Engineer: The target is a bacterial plasmid stabilization protein, possibly one domain of it, and the binder is a 94-residue minibinder.

Target sequence: MKNGYKVFWTQNALDELSRTIEYLENNFTEKELKKLAQKLEDTIEVISKSPTIYPNADSKKIYKAIILKFNTLYYRIKDNNIEILSFFSNRQNPGKRKI

Starting binder: NKLLSRLYLIAVQIYNYPVEGGDPSEESIEIFLKIVEILLRIPKRRLKKEKKEKKEKKDDDDDDDEIEELKKLIKKFKQLEKKMKEELAKLLNQ

Where do they meet?

Analyst: Two binder helices cover a helical surface spanning target Q11 to I44, plus the strand V7 to W9. The site mixes nonpolar side chains with acidic ones, including E22, E25, E30 and E41. All structures and binding outcomes here are computed, not measured.

Engineer: The first variant makes the binder substitutions L3→A and I14→N. L3 rests against target E30 and K34, and I14 against target L14 and L17.

Analyst: It ranks worse than the start, with no reliable pose. Lost nonpolar contact may be responsible, but this pair cannot show at which position.

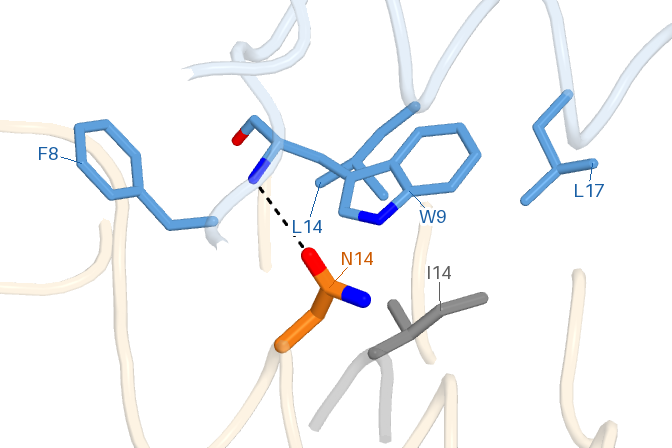
Binder I14→N near target F8, W9, L14 and L17, with the old side chain gray, the new orange and target residues blue. Only one of the repeated predictions is pictured each time, with dashes for its possible hydrogen bonds; the discussion ignores those that don't recur across predictions.

Engineer: What about I14→N with D23→E and I38→Q? Binder D23, in a loop, has no steady partner, while I38 in helix 2 meets target I21, E22 and E25.

Analyst: This is a poorer predicted binder, and its placement is uncertain. Making two interface isoleucines polar plausibly weakens the packing.

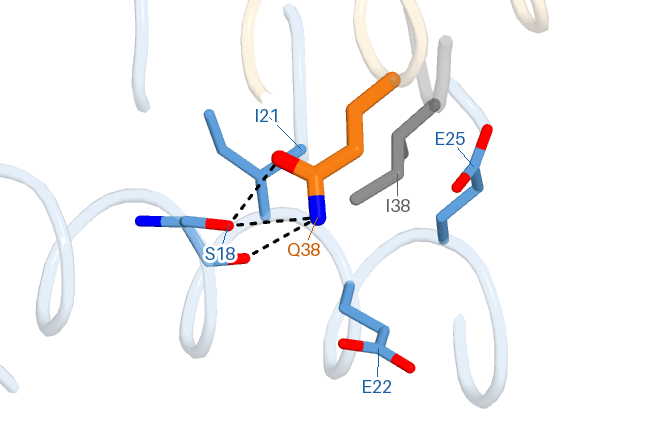
Binder I38→Q beside target S18, I21, E22 and E25.

Engineer: Next come L7→I, I10→V and E27→R, whose original residues touch target L33, A37 and Q11 respectively.

Analyst: The variant ranks about the same, so the start remains the current lead. I7 only grazes target L33 and A37, V10 and R27 keep their partners, and binder I14 trades target L14 for W9. Both helix 1 positions stay nonpolar, which may explain the tolerance.

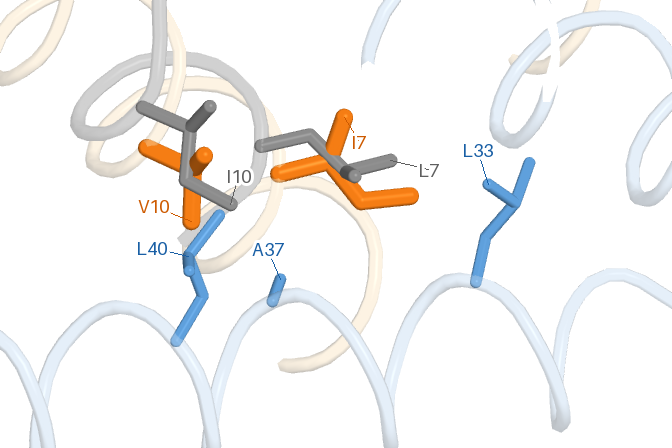
Binder I10→V and L7→I with target L33, A37 and L40.

Engineer: And L9→K with K34→Q? Binder L9 brushes target E41, and binder K34 forms a salt bridge with target E22.

Analyst: The pair underperforms in silico and yields no dependable pose. Neutral glutamine cannot keep that salt bridge, a possible cost, though the new lysine could also contribute.

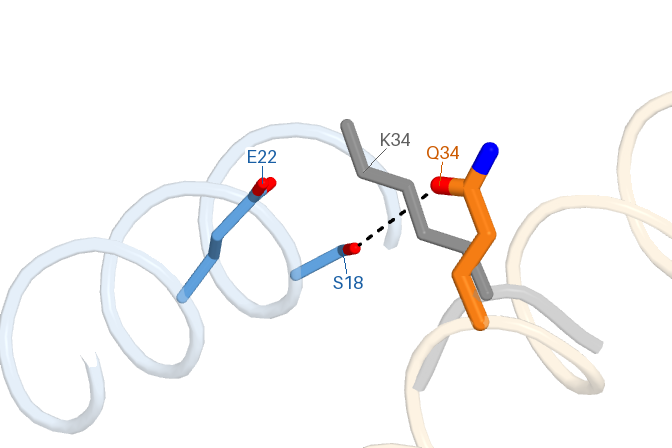
Binder K34→Q near target S18 and E22.

Engineer: Consider L3→Y, R41→N and I42→H. Besides L3's contacts, binder R41 pairs with target E25 and hydrogen-bonds to N26, while I42 lies against target E25 and E30.

Analyst: Together they are predicted to destabilize the complex. The new contacts are unresolved. Removing a positive charge beside an acidic patch may hurt, but no substitution is isolated.

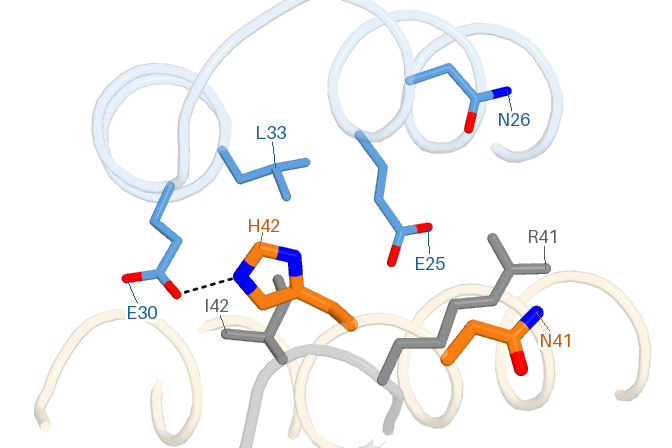
Binder I42→H and R41→N with target E25, N26, E30 and L33.

Engineer: How about L3→K, E20→M and I42→K? Binder L3 and I42 both touch target E30. Binder E20 forms a salt bridge with target K78 but sits near the like-charged E83.

Analyst: That ranks far worse, without a trustworthy pose. Two nonpolar contacts become charged and a salt bridge becomes impossible, and any of these could matter.

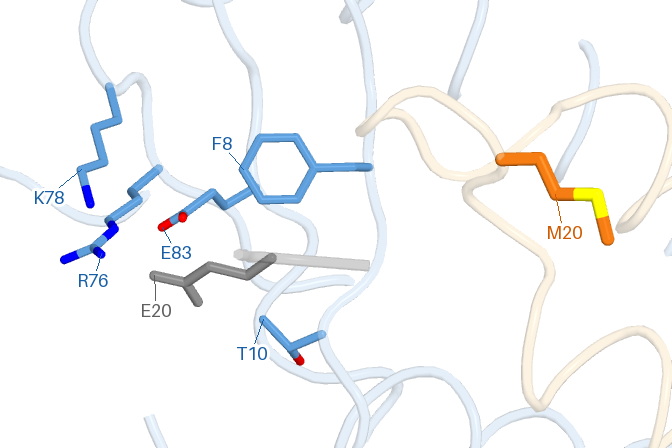
Binder E20→M, overlaid on the earlier design's pose, near target R76, K78 and E83.

Engineer: Take R6→K with I38→F. Binder R6 hydrogen-bonds to target Q38 and pairs with E41, and I38 sits against target I21, E22 and E25.

Analyst: The result is a poorer predicted binder that cannot be placed reliably. Charge and nonpolar character are preserved, so side-chain shape or reach may be at fault.

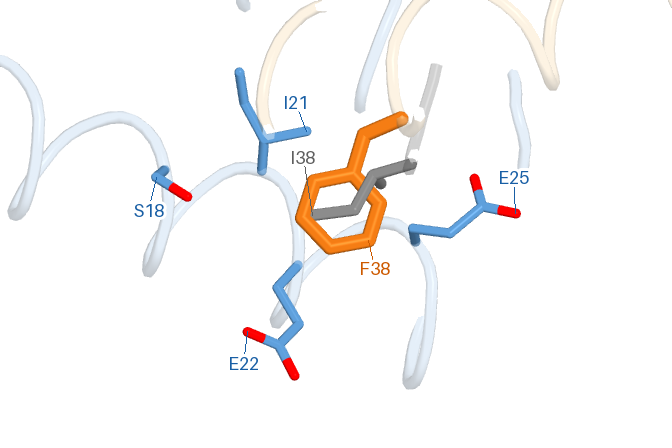
Binder I38→F beside target S18, I21, E22 and E25.

Engineer: What of I14→D and I38→S, replacing the isoleucines that meet target L14 and I21 respectively?

Analyst: They are predicted to destabilize the complex greatly, and no clear pose emerges. A charge beside leucines and a small polar residue at a packing position probably remove much of the hydrophobic contact.

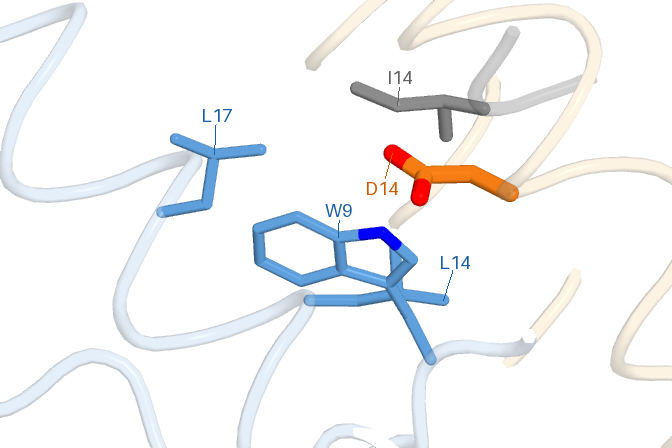
Binder I14→D among target W9, L14 and L17.

Engineer: Now L9→N alone, where the helix 1 leucine only skims target E41.

Analyst: It outperforms the start in silico and becomes the current lead. N9 hydrogen-bonds to target E41, while target W9 gains a hydrogen bond from binder Q13 and packing from I14. An amide seems to suit the neighboring carboxylate better than leucine does.

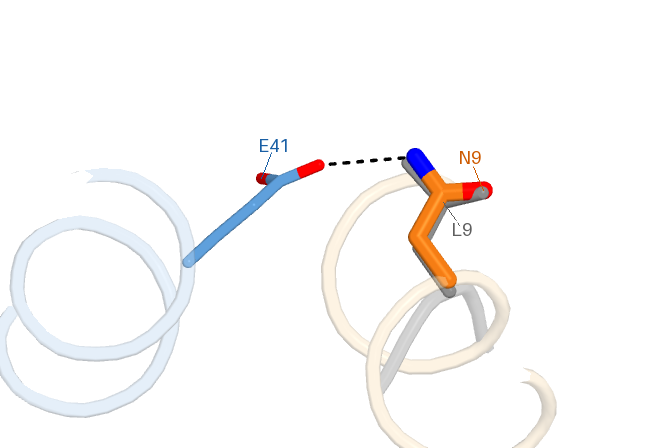
Binder L9→N beside target E41.

Engineer: On that background come A11→M, Y17→N and P18→T. Binder Y17 now lies against target F8 and L14, and the other two lack steady contacts.

Analyst: This ranks far better, and all three carry forward. N17 hydrogen-bonds to the target V7 backbone and touches V7 and F8, while M11 and T18 have no steady partners. Some contacts disappear, including binder Q13's hydrogen bond. Satisfying the target's strand backbone may help, but the credit belongs to the trio.

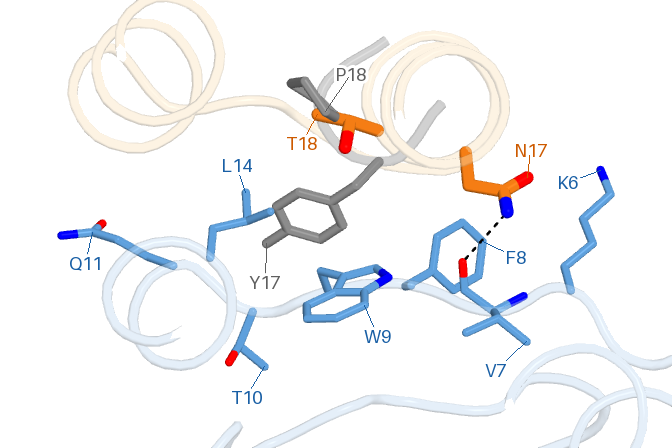
Binder Y17→N and P18→T near target V7, F8, W9 and L14.

Engineer: Next is I10→L with R46→A. Binder I10 contacts target A37 and E41, and R46 forms a salt bridge with target E30.

Analyst: The variant underperforms the current lead in silico. L10 lightly touches target W9, L17, L40 and I44, and A46 has no steady contact. The lost salt bridge is a plausible cause, though it is not isolated.

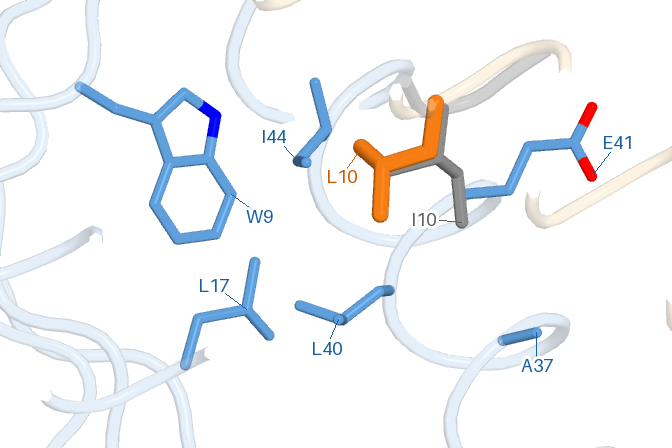
Binder I10→L among target W9, L17, A37, L40, E41 and I44.

Engineer: And R6→Y with E27→D? Binder R6 touches target Q38 and pairs with E41, while E27 rests on target Q11.

Analyst: That is a far poorer predicted binder. Y6 lies on target A37, Q38 and E41 without the salt bridge, D27 scarcely reaches Q11, and binder L7 loses target L33. The bulky ring may disturb nearby packing, or the shorter acid may fit poorly.

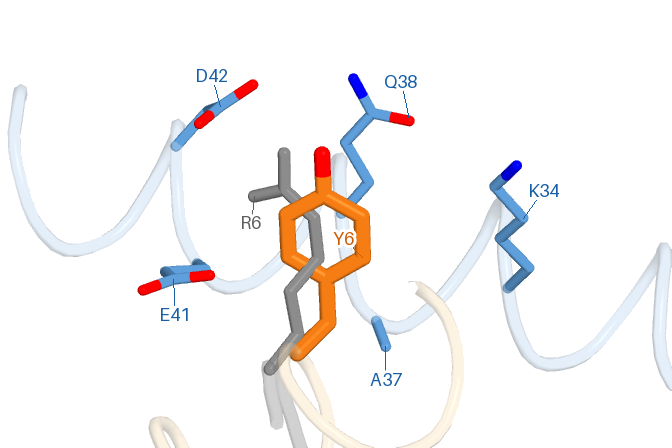
Binder R6→Y near target A37, Q38 and E41.

Engineer: What does L3→A do alone? That leucine currently touches target E30, L33 and K34.

Analyst: The ranking is essentially unchanged, and the current lead stays. A3 still meets target L33 and K34, so leucine's extra bulk looks dispensable. This points toward I14→N as the first variant's problem, although the background differs.

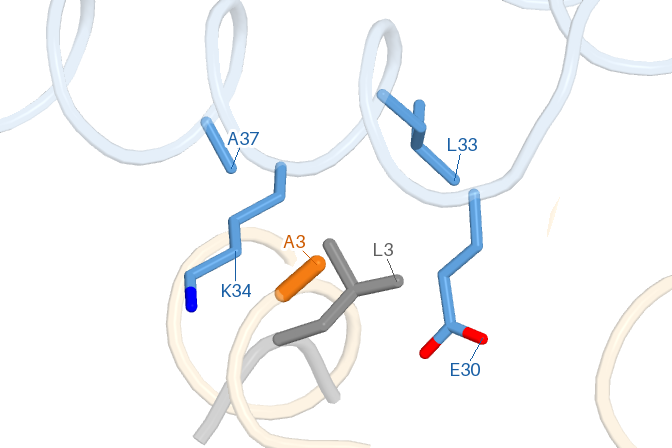
Binder L3→A with target E30, L33, K34 and A37.

Engineer: Then L3→Y, R6→L and I31→T. Binder L3 and R6 have the contacts just described, and I31 in helix 2 meets target L14 and D15.

Analyst: The set is predicted to stabilize the complex and becomes the current lead. Y3 hydrogen-bonds to target E30 and covers L33, K34 and A37. L6 lies along target A37, Q38 and E41, giving up the salt bridge. T31 keeps target L14 and hydrogen-bonds to Q11 and D15. Combining packing with hydrogen bonds may explain the gain, though the individual shares are unknown.

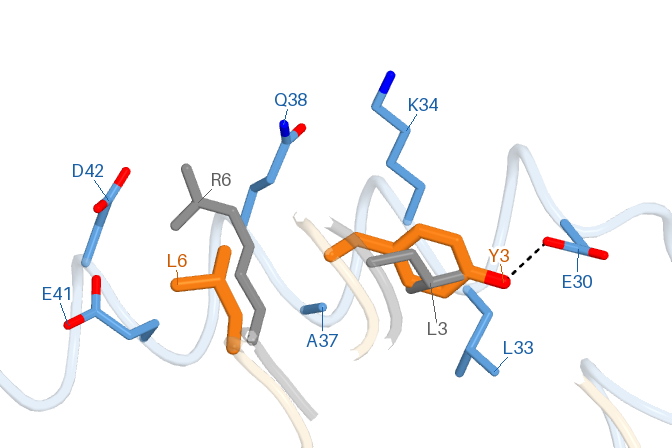
Binder L3→Y and R6→L along target E30, L33, K34, A37, Q38 and E41.

Engineer: How does I10→L fare with S28→R? Binder I10 now touches target L40 and E41, and S28 makes a backbone hydrogen bond to target Q11.

Analyst: It is a better predicted binder, so both are kept. L10 meets target W9. R28 retains the Q11 bond, adds one to the target W9 backbone and leans on L14. Arginine's reach may help. Leucine at binder position 10 is evidently acceptable here, which casts more suspicion on the earlier R46→A.

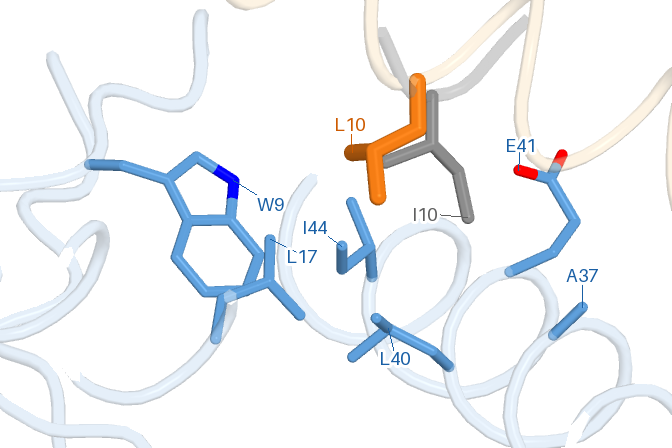
Binder I10→L with target W9, L40 and E41.

Engineer: Now Y3→L with E56→K. Binder Y3 has its hydrogen bond to target E30 and packing out to A37, while E56 has no steady target contact.

Analyst: This ranks worse. L3 keeps target E30, L33 and K34 but loses the hydrogen bond and A37, and K56 finds no partner. That suggests tyrosine is useful, though an indirect effect of the charge reversal remains possible.

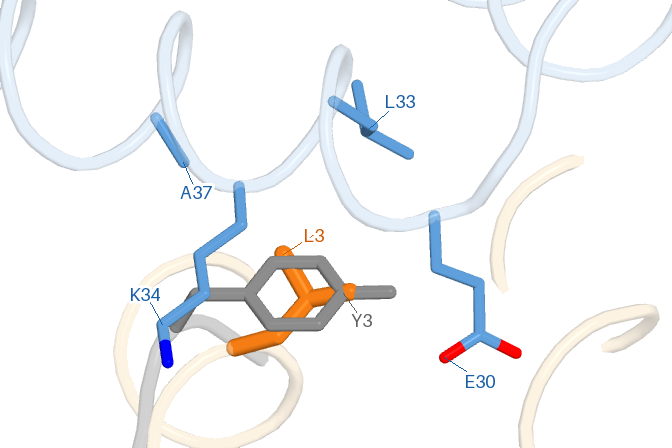
Binder Y3→L beside target E30, L33, K34 and A37.

Engineer: And I14→N alone, where the isoleucine now sits against target W9 and L14?

Analyst: It is predicted to destabilize the complex. N14 keeps target W9 but loses target L14, and new contacts from binder V19 and F32 do not compensate. This hydrophobic patch apparently prefers a nonpolar partner, consistent with every earlier substitution there.

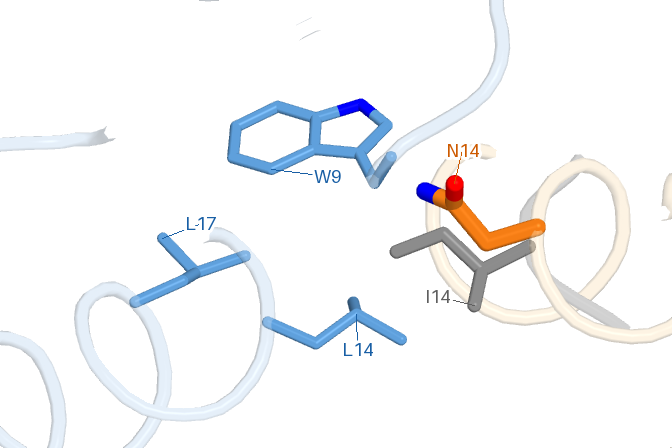
Binder I14→N among target W9, L14 and L17.

Engineer: Which design is best overall?

Analyst: The one carrying L3→Y, R6→L, L9→N, I10→L, A11→M, Y17→N, P18→T, S28→R and I31→T. It ranks far better than the start, and its interface is confidently predicted.

Final binder: NKYLSLLYNLMVQIYNNTVEGGDPSEERIETFLKIVEILLRIPKRRLKKEKKEKKEKKDDDDDDDEIEELKKLIKKFKQLEKKMKEELAKLLNQ

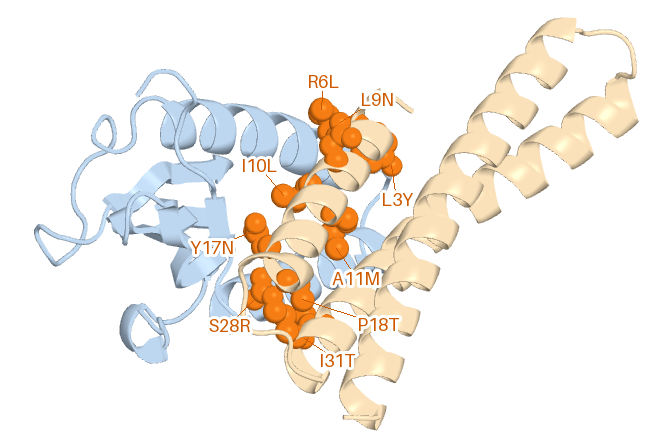
The final complex, with the target pale blue, the binder pale orange and side chains that differ from the start as orange spheres.

Engineer: So what does this target want from a binder?

Analyst: The predictions favor a nonpolar face on binder helix 1, with L10 and I14 against target W9, L7 against target L33 and A37, and L6 along target Q38 and E41. Around it they favor hydrogen-bond donors: binder Y3 to target E30, T31 to target Q11 and D15, and N17 and R28 to the target's strand backbone. Asparagine is also preferred over leucine at binder position 9, although its bond to target E41 is not among the final contacts.

Along helix 2, the favored design keeps I35, I38 and I42 for packing, with positive charges facing the target's acids: binder K34 at E22, R41 and R45 at E25, and R46 at E30.

The predictions discourage polar residues at binder position 14. Less certainly, because those substitutions come in groups, they also disfavor replacing I38 or I42, removing helix 2's salt bridges, and placing tyrosine at position 6.